User: The site on this PqqD family protein combines a strand, a partly hydrophobic helical surface and several acidic residues. How can a nanobody satisfy such mixed chemistry?

Target: MSSRYAIAPEVAWVDGTDGGRAQSIAYIARLDTAQLFELKDAAWLIWVLLDEGIDTADALRTEVDTLDAVVDFGPDGIEGFLSALEQTGLLVAA

Starting nanobody: QVQLVETGGGLVQPGGSLKLSCAASGSDIRSYIMGWYRQAPGKQRELVATMYYDIILDSEDSVKGRFTISRDNAKNTVYLQMNSLKPEDTAVYYCNARLIRDPGLEYWGQGTQVTVSS

Backbone model:
Amino acid sequence: MSSRYAIAPEVAWVDGTDGGRAQSIAYIARLDTAQLFELKDAAWLIWVLLDEGIDTADALRTEVDTLDAVVDFGPDGIEGFLSALEQTGLLVAA
Amino acid sequence: QVQLVETGGGLVQPGGSLKLSCAASGSDIRSYIMGWYRQAPGKQRELVATMYYDIILDSEDSVKGRFTISRDNAKNTVYLQMNSLKPEDTAVYYCNARLIRDPGLEYWGQGTQVTVSS
């Protein structure tokens, strides 16, 4: 029962782990508004998985379990986090 | 259903600091996108910063590095730490809560005045 999401076409980002950095941070910009975002730790992980094409809450949850990662986005879980990213324009419904 | 009460505003000199508080009652703020907005006289209300749960989602570029949104789950309270204040930061600051599972459901506080003047 999960919505599908895609990273919005106006979004550009760089992985903070690229270029020798040791930080799990995604640096993200909405190119249409010039708004800037930083997603860290669990949020970074979910963002990277979305970029890899894992695009529903159920699929993301399964992948998090496979990676033995700890993810806590509060009472609304991964679904709430995805909805928050959609409301800020970083994700669109696919 | 959610009541938001801002405190911590006041008069401060340029370069000074303030910490605003937004105490929420009636619901758990973890289910909301919490935010700070500001409105200067004669201008439209503008976003300062938002967060969902413990994750900072959006921060206005002009305040980045100077203002920090945070929260205390035990107190059901969201904060805005404001450093290196400038006269252009003078505005009424509003706390906002938008329910994640019903985006049309939005609440605003009454606002707190911040004045940066020598």

Advisor: It has to cover nonpolar surface while accommodating nearby charges and backbone groups. All structures and binding effects here are computed predictions, not laboratory measurements. Substitutions are in the binder, each made on the best design so far, and numbering is sequential along each chain, not an antibody scheme.

User: Binder R30, in CDR1, touches target P75. Any binding penalty from R30S?

Advisor: Yes, a predicted penalty. The design has no reliable placement on the target, so lost contact with the proline is only a possible cause.

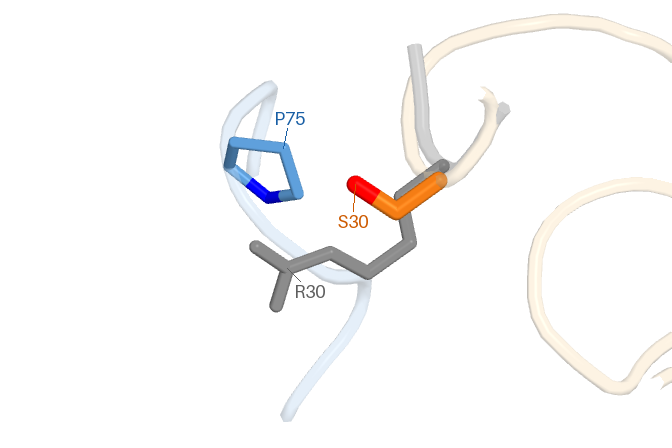
R30S overlaid on the earlier pose near target P75, with the old side chain gray, the new one orange and target residues blue. Only one of the repeated predictions is pictured each time, with dashes for its possible hydrogen bonds; the discussion ignores those that don't recur across predictions.

User: Binder I100, in CDR3, contacts target D76, G80, S83 and A84, with a backbone hydrogen bond to S83. Should I100V keep, gain or lose binding?

Advisor: It is predicted to gain binding and is carried forward. Valine retains those contacts and adds a backbone hydrogen bond to target Q87. Its smaller size may let the loop settle against the helix.

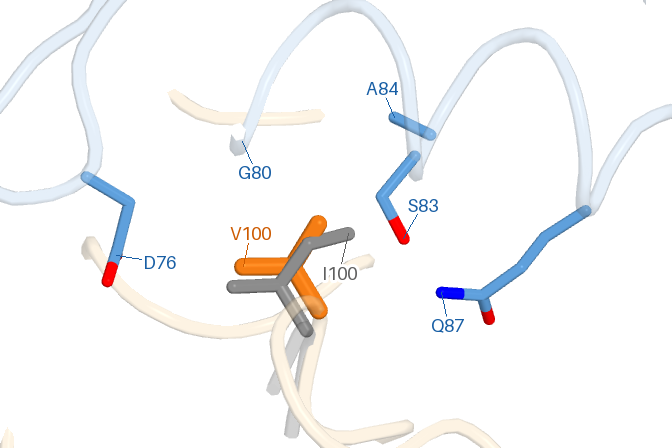
I100V with target D76, G80, S83, A84 and Q87.

User: Binder R98, in CDR3, touches and hydrogen-bonds to target Q87. Is binding worse or better with R98Y?

Advisor: Worse, in the prediction, and the pose is uncertain. A rigid ring may be unable to reproduce arginine's flexible reach to the glutamine.

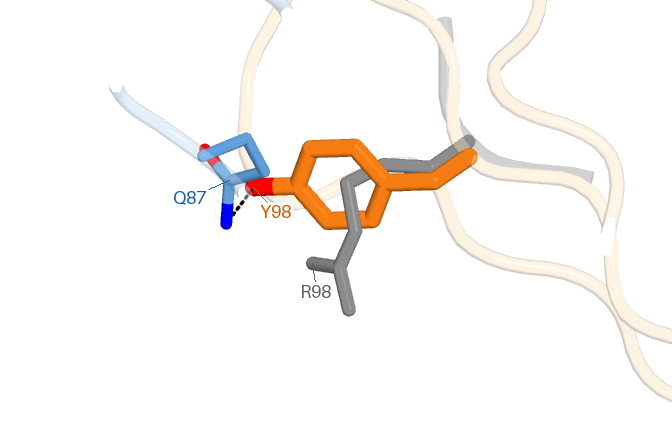
R98Y with target Q87.

User: Binder P103, in CDR3, also rests against target Q87. Characterise the binding outcome of P103S.

Advisor: Predicted binding is greatly impaired, with no dependable pose. Proline probably offers both a packing surface and a loop constraint that serine lacks.

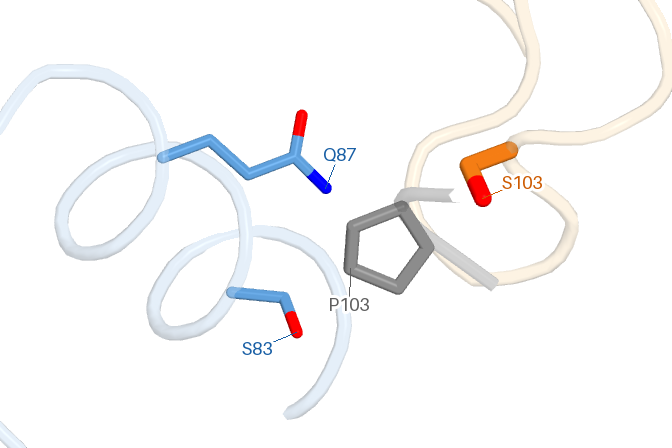
P103S with target S83 and Q87.

User: Binder L57, in CDR2, contacts target T88. Any binding penalty from L57N?

Advisor: None; it is a large predicted bonus, and joins I100V in the best design so far. Asparagine lies against target F37. Binder D54 gains packing and a backbone-to-backbone hydrogen bond with target K40, binder Y53 trades target D72 for F81, and binder I55 leaves target F73. The smaller, polar residue seems to let CDR2 realign along the target's strand.

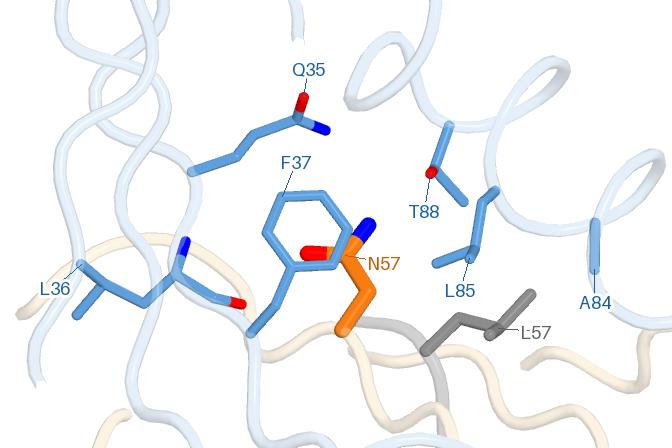
L57N with target Q35, L36, F37, A84, L85 and T88.

User: Besides meeting target K40, binder D54 in CDR2 hydrogen-bonds to the target's A42 backbone and sits near its like-charged D41. Does D54W keep, gain or lose binding?

Advisor: It is expected to lose binding. Tryptophan preserves the target K40 interactions and touches D41, but lacks the A42 bond. Its bulk may suit this polar spot poorly.

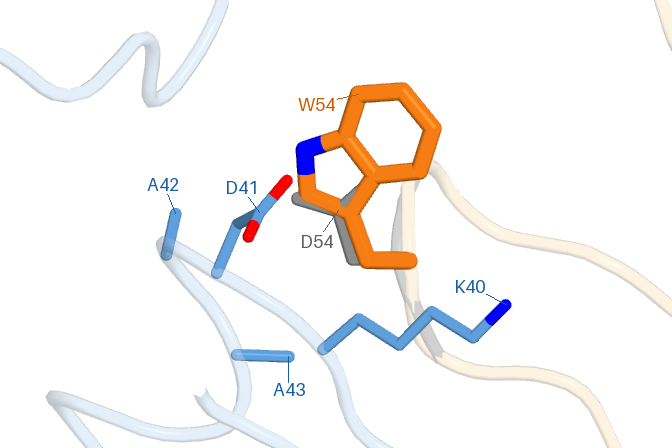
D54W with target K40, D41, A42 and A43.

User: Binder D58, in CDR2, pairs backbones with target L36 and lies near the target's acidic E38. Is binding worse or better with D58R?

Advisor: Far worse, as modelled, and no trustworthy pose emerges. An opposite charge looks attractive beside glutamate, so the earlier contacts do not explain this.

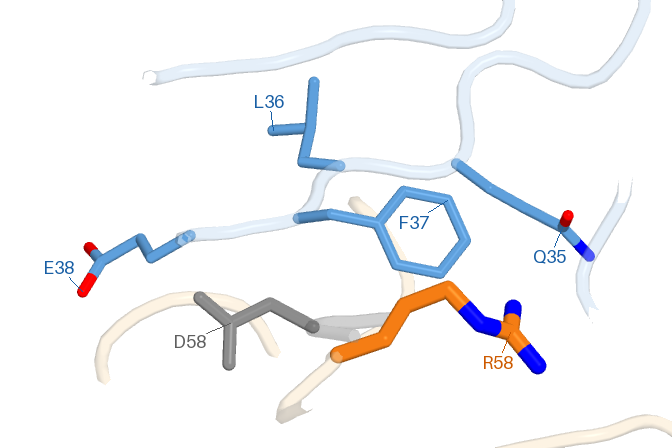
D58R with target Q35, L36, F37 and E38.

User: Binder R101, in CDR3, packs against target D76 and forms a salt bridge with it. Characterise the outcome of R101E.

Advisor: Predicted binding is impaired. Glutamate puts a negative charge beside target D76, probably turning attraction into repulsion. Binder Y53 also loses target F73, and binder D54 its bond to target A42.

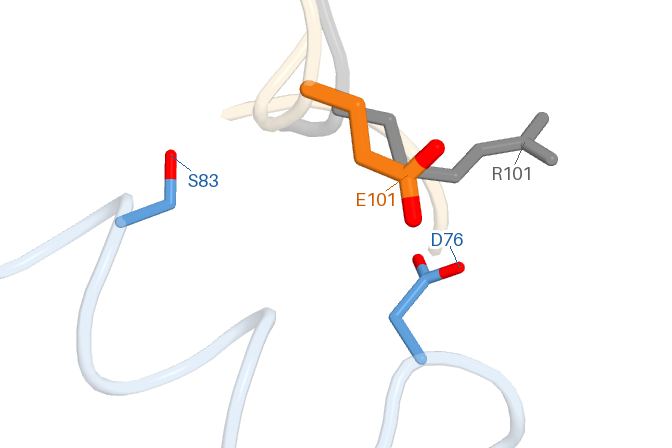
R101E with target D76 and S83.

User: Binder I33, in CDR1, leans on target A84 and Q87. Any penalty from I33P?

Advisor: Yes, a large predicted penalty, leaving the binding geometry unresolved. Proline may both reduce packing on the helix and distort the binder's backbone.

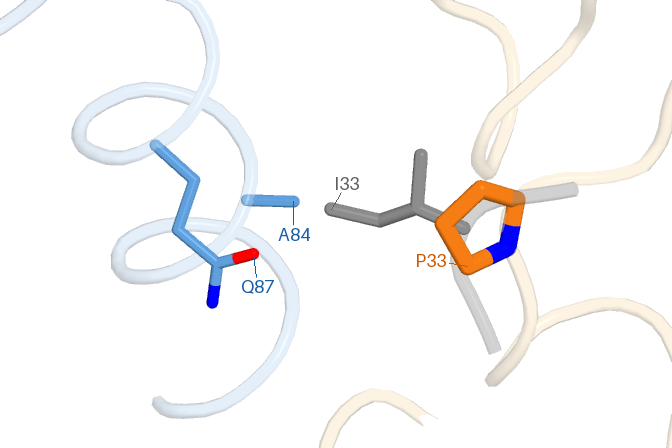
I33P with target A84 and Q87.

User: Binder I55, in CDR2, nestles among target L39, A43, F81 and L85. Should I55W keep, gain or lose binding?

Advisor: It is predicted to lose heavily. Tryptophan still touches target L39 and F81, but exchanges A43 and L85 for F37, A84 and T88. It appears too large for the hydrophobic recess that isoleucine fits.

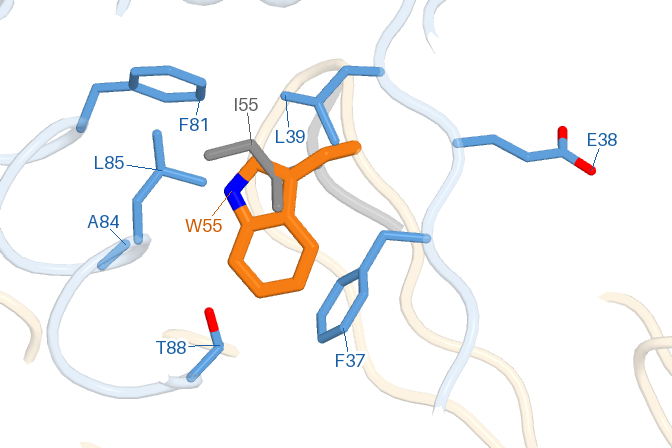
I55W with target F37, L39, F81, A84, L85 and T88.

User: Binder Y52, in CDR2, covers target G80, F81 and A84. Is binding worse or better with Y52V?

Advisor: Far worse by prediction, with no convincing placement. Glycine and alanine leave a flat patch on the helix, which a ring can probably cover much better than short, branched valine.

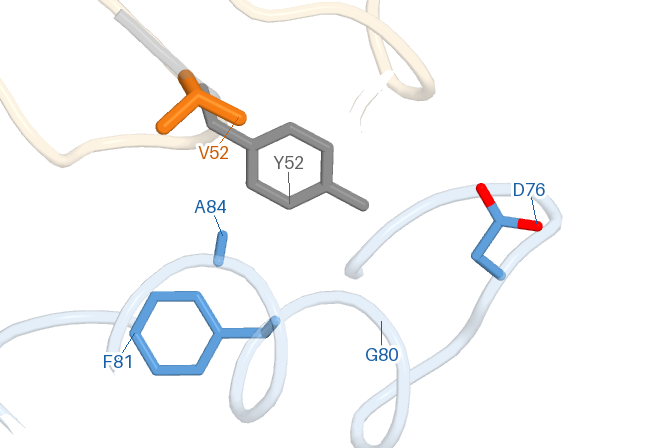
Y52V with target D76, G80, F81 and A84.

User: Binder D54 still bonds to the backbones of target K40 and A42, near D41. Characterise the outcome of D54N.

Advisor: Predicted binding is about unchanged, so aspartate stays. Asparagine keeps the target K40 interactions but sheds both the charge conflict and the A42 bond, changes that may offset each other.

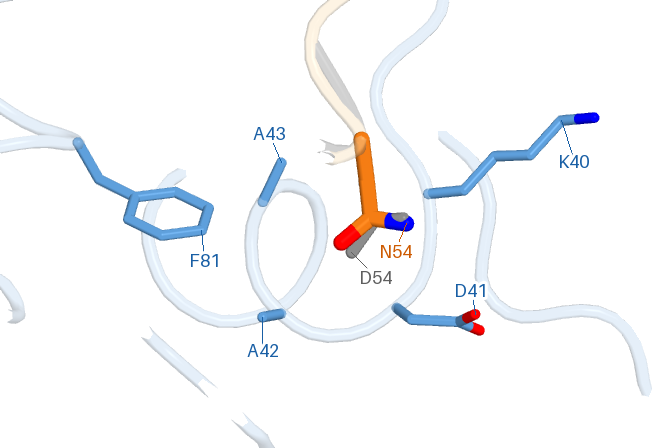
D54N with target K40, D41, A42, A43 and F81.

User: Binder D58 remains paired with target L36 and close to target E38. Any penalty from D58Y?

Advisor: None; it is a predicted bonus and is carried forward. The backbone bond persists, while in the binder's framework D61 reaches target L36 and K64 gains packing and a salt bridge with target E38. Binder R30, Y53 and D54 lose their respective contacts with target P75, F73 and A42. Relief of charge repulsion may help the framework approach.

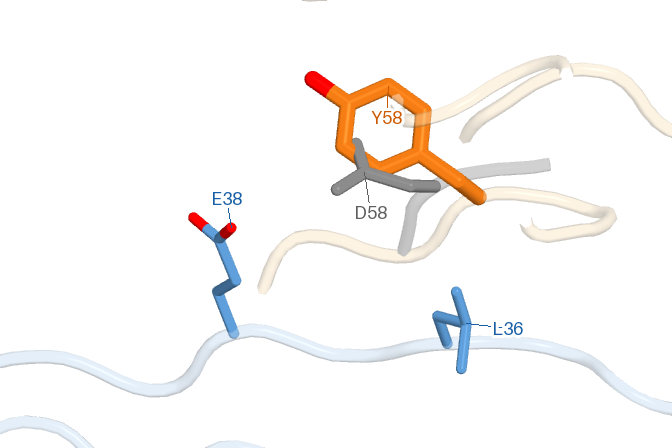
D58Y with target L36 and E38.

User: Binder D54 now touches and pairs backbones with target K40, still near target D41. Does D54G keep, gain or lose binding?

Advisor: It is expected to keep about the same binding and is not adopted. The backbone bond survives, and binder I56 takes over packing against target K40. This suggests that the backbone matters most here, provided the side chain is not bulky.

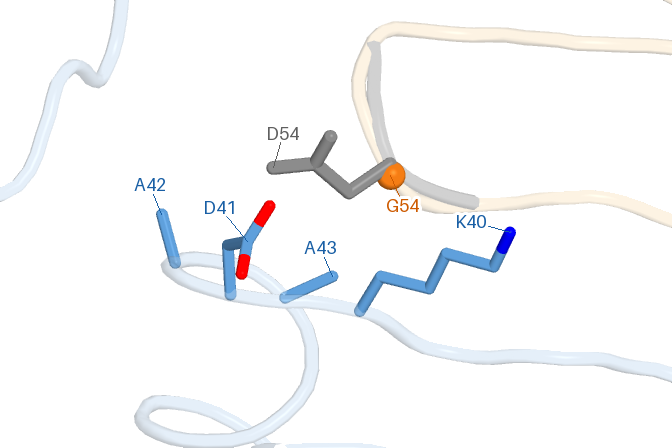
D54G with target K40, D41, A42 and A43.

User: Binder Y58 shares a backbone hydrogen bond with target L36. Is binding worse or better with Y58K?

Advisor: Far worse in the prediction, without a reliable pose. As with arginine, a long, positive side chain seems unwelcome despite nearby target E38, though the cause is unclear.

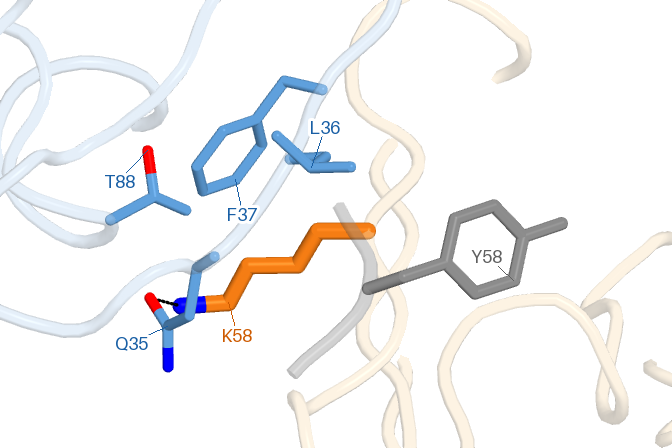
Y58K with target Q35, L36, F37 and T88.

User: Binder R101 now contacts target D76 and E79, without a salt bridge. Characterise the outcome of R101Y.

Advisor: Computed binding is essentially unchanged, and arginine stays. Tyrosine touches target D76, and binder R30 regains target P75. Avoiding negative charge here may matter more than supplying positive charge.

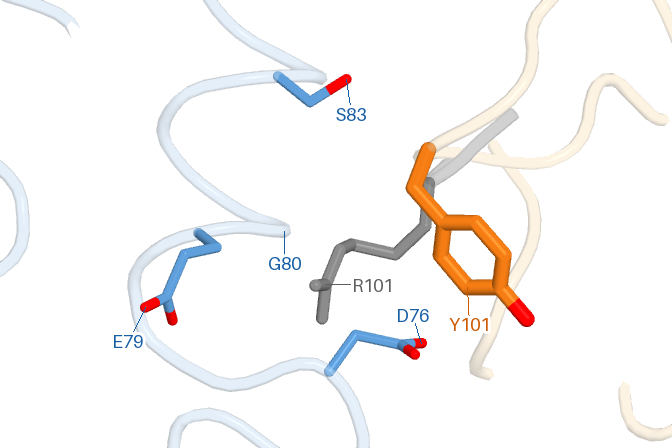
R101Y with target D76, E79, G80 and S83.

User: Given the backbone bond between binder Y58 and target L36, any penalty from Y58M?

Advisor: Yes, a predicted penalty. Methionine touches target Q35 and F37, and binder R30 regains target P75, but the backbone bond disappears, as does binder K64's packing on target E38. Neutrality alone seems insufficient; tyrosine may better support the strand pairing.

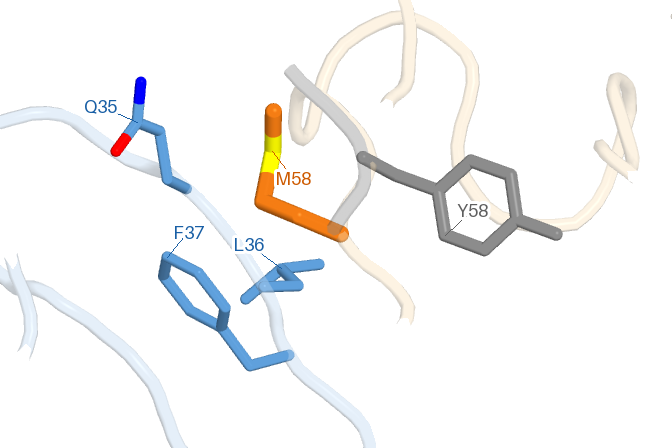
Y58M with target Q35, L36 and F37.

User: Binder I56, in CDR2, pairs backbones with target E38. Should I56T keep, gain or lose binding?

Advisor: It is predicted to keep similar binding, so isoleucine stays. Threonine retains the pairing and adds a hydrogen bond to target E38's backbone. Binder D54 regains its bond to target A42, but binder I55 loses target F81, perhaps cancelling those gains.

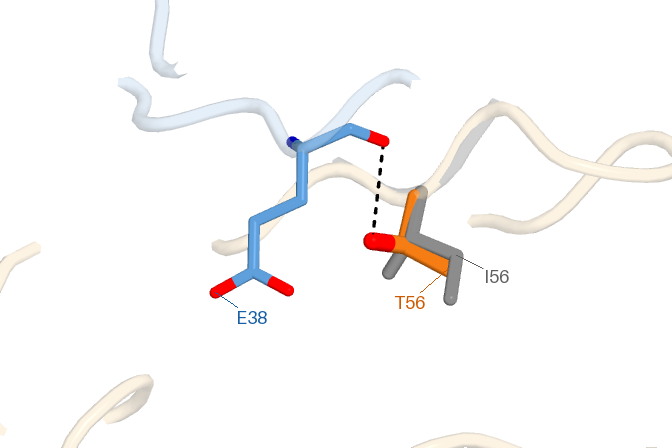
I56T with target E38.

User: Which design is best overall, and what does this target want?

Advisor: I100V+L57N+D58Y is predicted to bind far better than the start, with a confidently modelled interface.

Its sequence: QVQLVETGGGLVQPGGSLKLSCAASGSDIRSYIMGWYRQAPGKQRELVATMYYDIINYSEDSVKGRFTISRDNAKNTVYLQMNSLKPEDTAVYYCNARLVRDPGLEYWGQGTQVTVSS

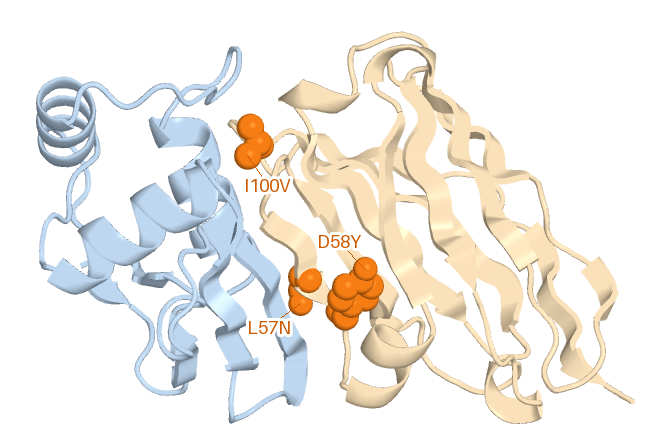
The whole final complex, with the target pale blue, the binder pale orange and the side chains of I100V+L57N+D58Y as orange spheres.

The predictions favor a CDR2 that runs along the target's strand, with the backbones of binder positions 54, 56 and 58 bonded to target K40, E38 and L36. They favor asparagine at 57, which in this design touches target F37 and hydrogen-bonds to Q35, and tyrosine at 58, accompanied by binder K64's salt bridge to target E38. Binder position 54 accepts aspartate, asparagine or glycine, and 56 accepts isoleucine or threonine.

Against the helical surface, they favor closely fitting binder side chains: isoleucine at 55 in the hydrophobic recess, an aromatic ring at 52, compact valine at 100, and I33 and P103 beside target Q87. Binder R30 and R98 are best retained, although neither contacts the target in the final model, while 101 takes arginine or tyrosine.

They disfavor tryptophan at binder positions 54 and 55, charged residues or methionine at 58, an acid at 101, proline at 33, valine at 52 and serine at 103.